User: The target is Dmd: MKTKKEIKEQRKELKDSATSVSLVKKGDKRIASPSRICSLCGQQLSGMNYTKGKALSKVNHFHLQYSKYIYFDICADINNCYKNLRKRGEMD
The starting nanobody, numbered sequentially along its chain, is: QLQLVESGGGLVQAGGSMRLSCAASGTISDMVMGWHRQAPGKQRELVAKILGDEAGEDDSVKGRFTISRDNTKNTVYLQMNSLKVEDTAVYYCAAIQLSRFVRNYWGQGTQVTVSS

Advisor: All structures and binding outcomes here come from predicted complexes and their interface scores, not from measurements.

User: The first round is I96F, in the binder's CDR3. What happens?

Advisor: The starting design has no reliable pose, so I96 has no assignable contacts. The variant is predicted to bind worse. It also lacks a reliable pose, leaving the reason unclear.

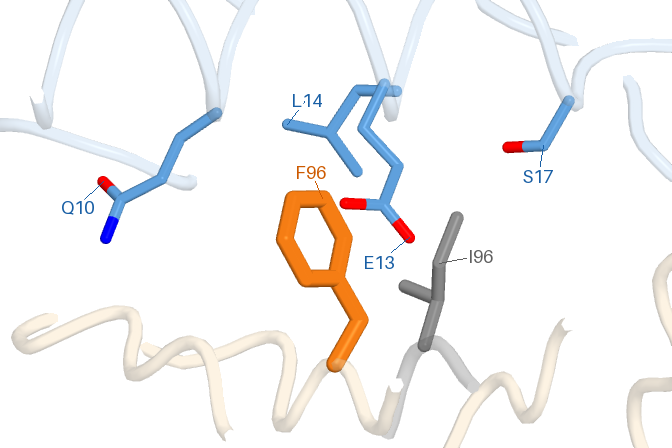
I96F, with the old side chain gray, the new one orange and target Q10, E13, L14 and S17 blue. Here and below, any dashes link polar atoms that lie close in one sampled model; only those that persist from model to model count as bonds in the text.

User: What about L98F, also in CDR3?

Advisor: L98 likewise has no defined partners. Predicted binding is stronger, and this becomes the template for further edits. F98 rests against target Y66, I70 and F72, a hydrophobic, aromatic patch that probably suits its broad ring.

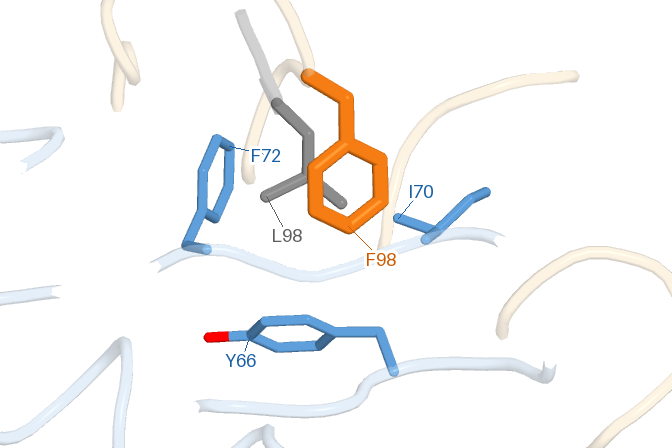
L98F beside target Y66, I70 and F72.

User: And V32L, in CDR1?

Advisor: V32 contacts target Y66. The modelled interface improves greatly, and the template now carries L32 and F98. Leucine keeps Y66 and reaches target S17, while binder I96 gains target F72. The longer side chain may fill a gap and help seat the binder.

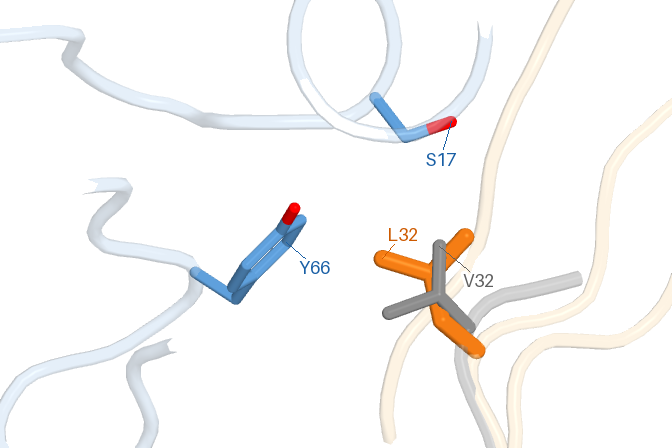
V32L beside target S17 and Y66.

User: What does L32Y do?

Advisor: L32 lies against target S17 and Y66. Tyrosine is far inferior by the score. No dependable pose remains, suggesting that its rigid, larger ring does not fit where leucine does.

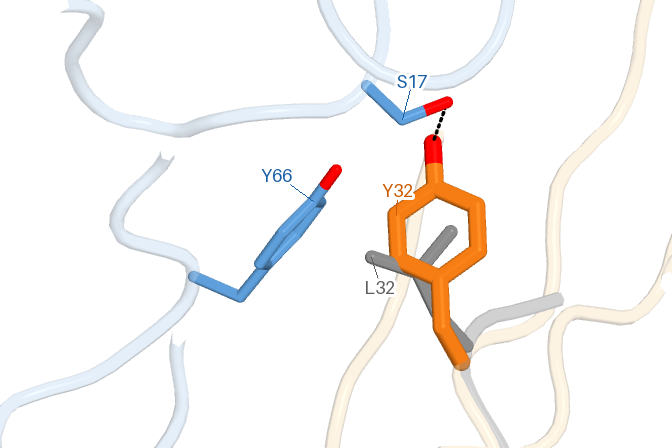
L32Y with target S17 and Y66.

User: How does F98Y fare?

Advisor: F98 meets target Y66, I70 and F72. The variant is predicted to bind far worse. It cannot be placed confidently, perhaps because the added hydroxyl would be buried without a hydrogen-bond partner.

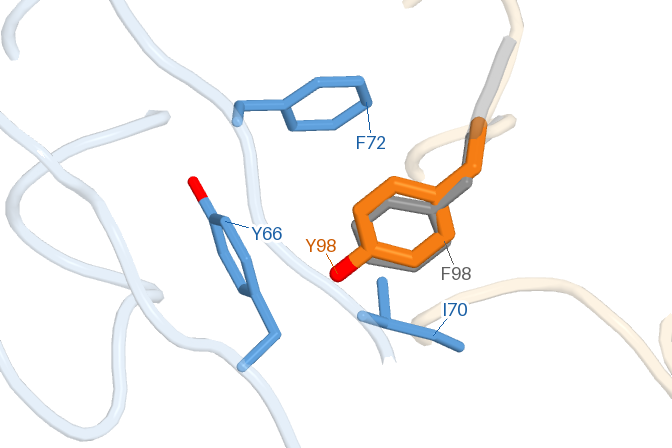
F98Y with target Y66, I70 and F72.

User: And G52D, in CDR2?

Advisor: G52 has no consistent target contact. Predicted binding is about the same, and the template keeps glycine. Aspartate only grazes target I70, so the position seems peripheral.

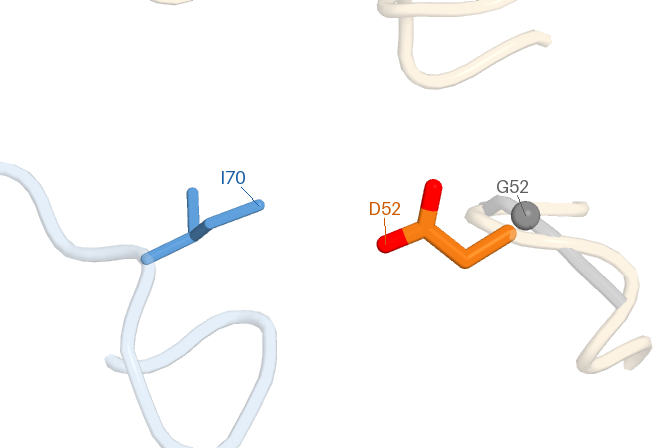
G52D near target I70.

User: What about its neighbour, L51V?

Advisor: L51 sits against target Y66 and I70. The modelled interface deteriorates sharply. Valine only brushes those residues and S67, probably because it is too short. Binder E54 gains target S67, but binder I96 loses target F72 and binder F101 loses target S39.

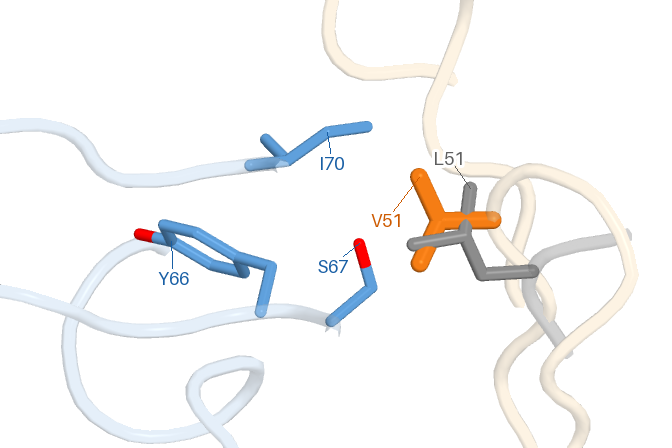
L51V with target Y66, S67 and I70.

User: What happens with V102P, in CDR3?

Advisor: V102 contacts target L14, S39, L40 and F72, and its backbone hydrogen-bonds to that of S39. Predicted binding is weaker. Proline gains a backbone hydrogen bond to target Q10 but loses the S39 bond and the L40 contact. Binder I96 and F101 also lose target F72 and R88, respectively. Proline's constrained backbone and missing amide hydrogen likely disrupt the pairing.

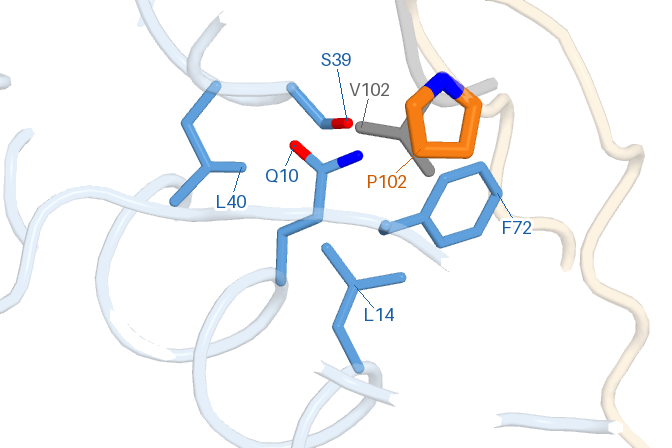
V102P with target Q10, L14, S39, L40 and F72.

User: How does I96V compare?

Advisor: In the template, I96 nestles against target E13, L14 and F72. Valine is far inferior by the score. Those contacts become marginal, and binder L32 loses target S17. Isoleucine's extra carbon seems necessary for a snug fit here.

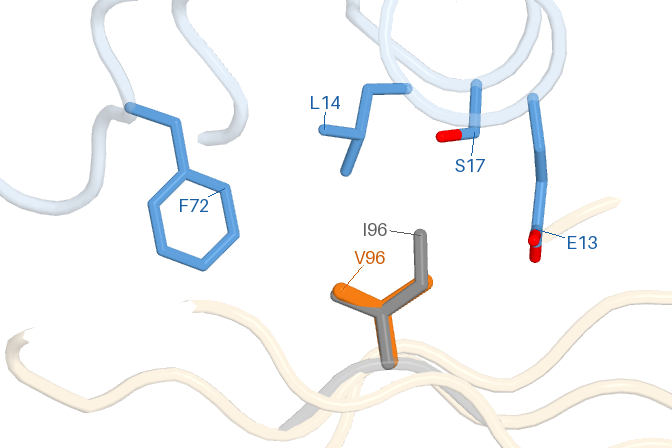
I96V with target E13, L14, S17 and F72.

User: And A55T, in CDR2?

Advisor: A55 makes no lasting contact with the target. The modelled interface is essentially unchanged, and the template stays. Threonine makes none either, which probably explains the indifference.

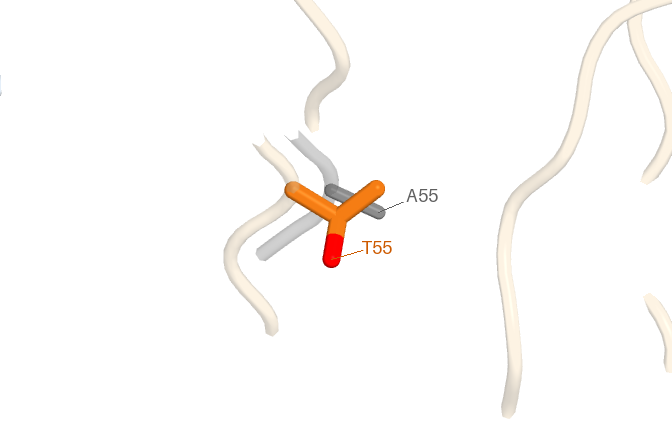
A55T in the binder's CDR2.

User: The next round is F98L. What does restoring leucine do?

Advisor: F98 covers target Y66, I70 and F72. Predicted binding is much weaker. The pose becomes uncertain even with L32 present, so the benefit of L32 appears to depend on what occupies position 98.

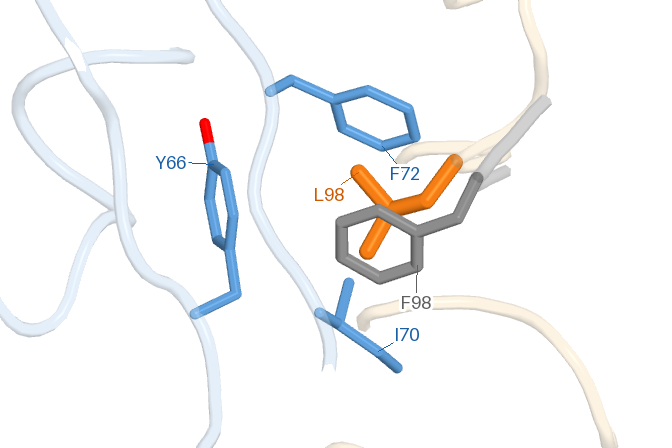
F98L with target Y66, I70 and F72.

User: And F98M?

Advisor: This replaces the same ring on the same patch. The variant is predicted to bind far worse. Methionine keeps target Y66 and F72 but misses I70, while binder L32, I96 and F101 lose target S17, F72 and S39, respectively. Hydrophobicity alone seems insufficient without the ring's shape.

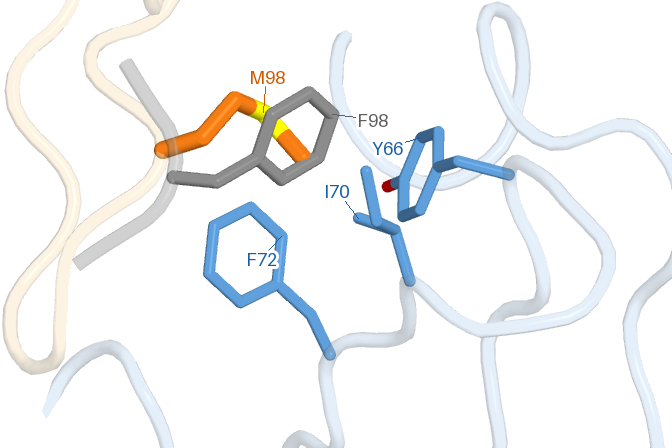
F98M with target Y66, I70 and F72.

User: What about F101G, in CDR3?

Advisor: F101 leans on target S39, G42 and R88. The modelled interface deteriorates greatly. Glycine holds no stable contact, binder V102 loses its bond to target S39 and its contact with L40, and binder I96 loses target F72. Removing the ring and freeing the backbone probably loosens the loop.

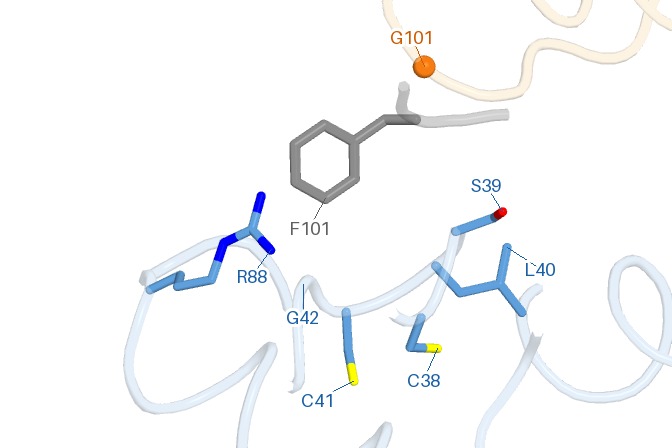
F101G with target C38 through G42 and R88.

User: How does A94Y, in CDR3, fare?

Advisor: A94 only skims target E13. The variant is about level by the score, so alanine stays. Tyrosine lightly touches target E13, L14 and S17, while binder I96 loses E13 and L14 and binder N104 loses its hydrogen bond to E13. The contacts do not clearly explain why these losses are tolerated.

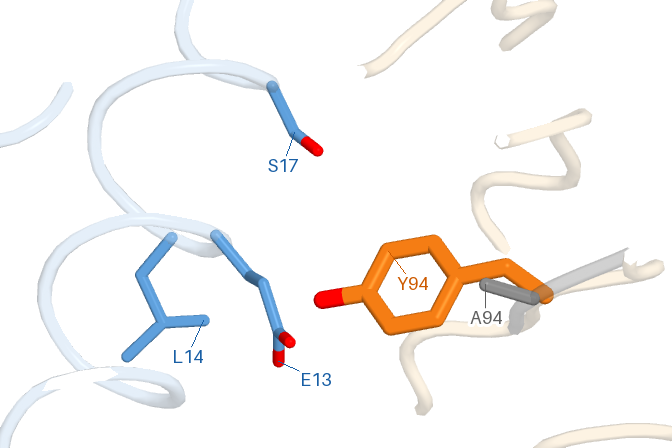
A94Y with target E13, L14 and S17.

User: And K49Q, in CDR2?

Advisor: K49 lies against target S17 and hydrogen-bonds to the backbone of S17 and A18. Predicted binding is far weaker. No trustworthy pose remains. Shorter, neutral glutamine probably cannot replace lysine's charged tip against the carbonyls at this helix end.

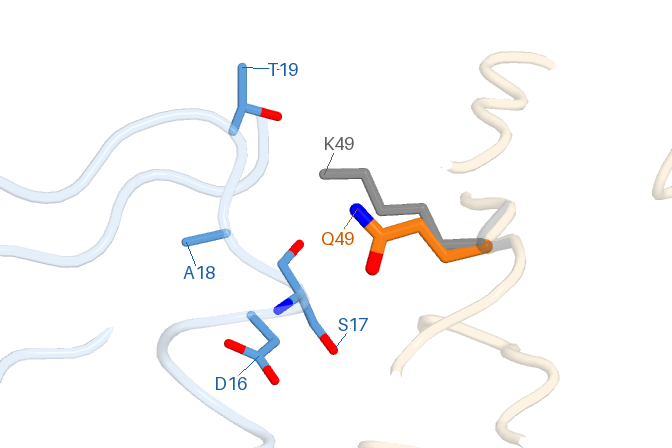
K49Q laid onto the template's pose, with target D16, S17, A18 and T19.

User: What does S99L, in CDR3, do?

Advisor: S99 has only a glancing contact with target F72. The variant is predicted to bind worse. Leucine touches F72 just as lightly, and binder I96 loses its contact there. A loop shift is possible, but the local contacts give no clear cause.

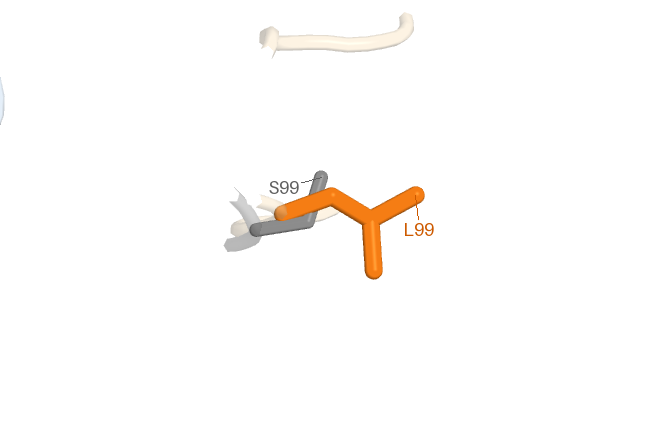
S99L in the binder's CDR3.

User: And A94E?

Advisor: A94 sits just within reach of target E13. Glutamate is far inferior by the score. The binder has no convincing placement. Since bulky tyrosine is tolerated, repulsion from E13 is a likelier cause than size.

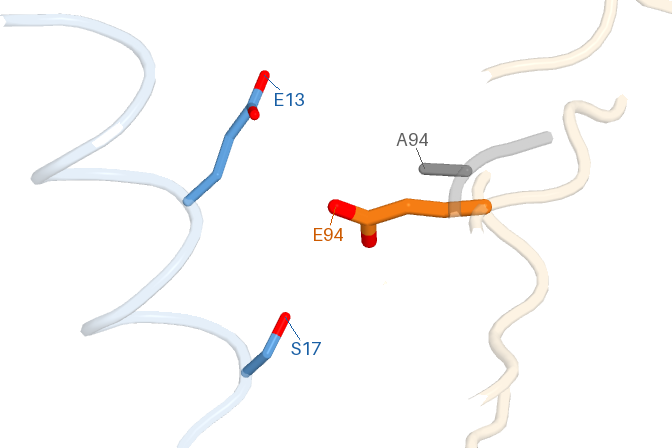
A94E with target E13 and S17.

User: Which design is best overall, and what does this target want?

Advisor: The template carrying V32L and L98F is predicted to bind far better than the start, with moderate confidence in its interface. Its sequence is: QLQLVESGGGLVQAGGSMRLSCAASGTISDMLMGWHRQAPGKQRELVAKILGDEAGEDDSVKGRFTISRDNTKNTVYLQMNSLKVEDTAVYYCAAIQFSRFVRNYWGQGTQVTVSS

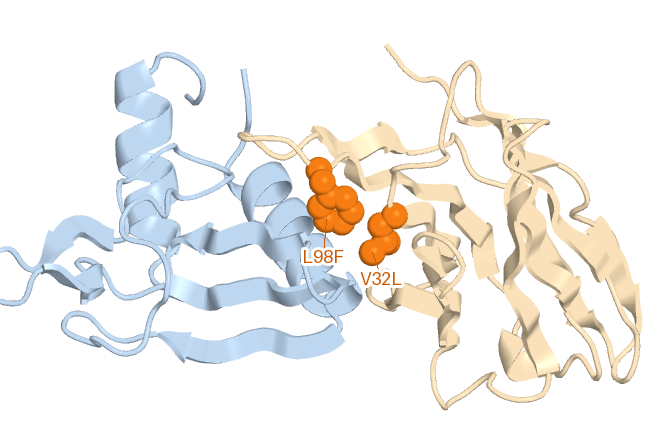
The final complex, with the target pale blue, the binder pale orange and binder L32 and F98 as orange spheres.

The predictions favor closely fitted hydrophobic side chains around target Y66, I70 and F72: phenylalanine at binder position 98, leucines at 32 and 51, and isoleucine at 96. They also favor binder F101 and V102 along the target loop around S39, with a backbone able to hydrogen-bond at 102, and binder K49 against the backbone of target S17 and A18.

Other modelled contacts remain untested by edits. Binder R100 meets target I37, and binder N104 hydrogen-bonds to target Q10 and E13. The binder's framework residues R44, L46 and W106 meet target K12, D16 and E13, respectively.

In the binder, the predictions disfavor shortening 32, 51 or 96 to valine, tyrosine at 32 or 98, and leucine or methionine at 98. They also argue against glutamine at 49, leucine at 99, glycine at 101, proline at 102 and a negative charge at 94. Positions 52 and 55 tolerate the edits tried, but with no predicted gain.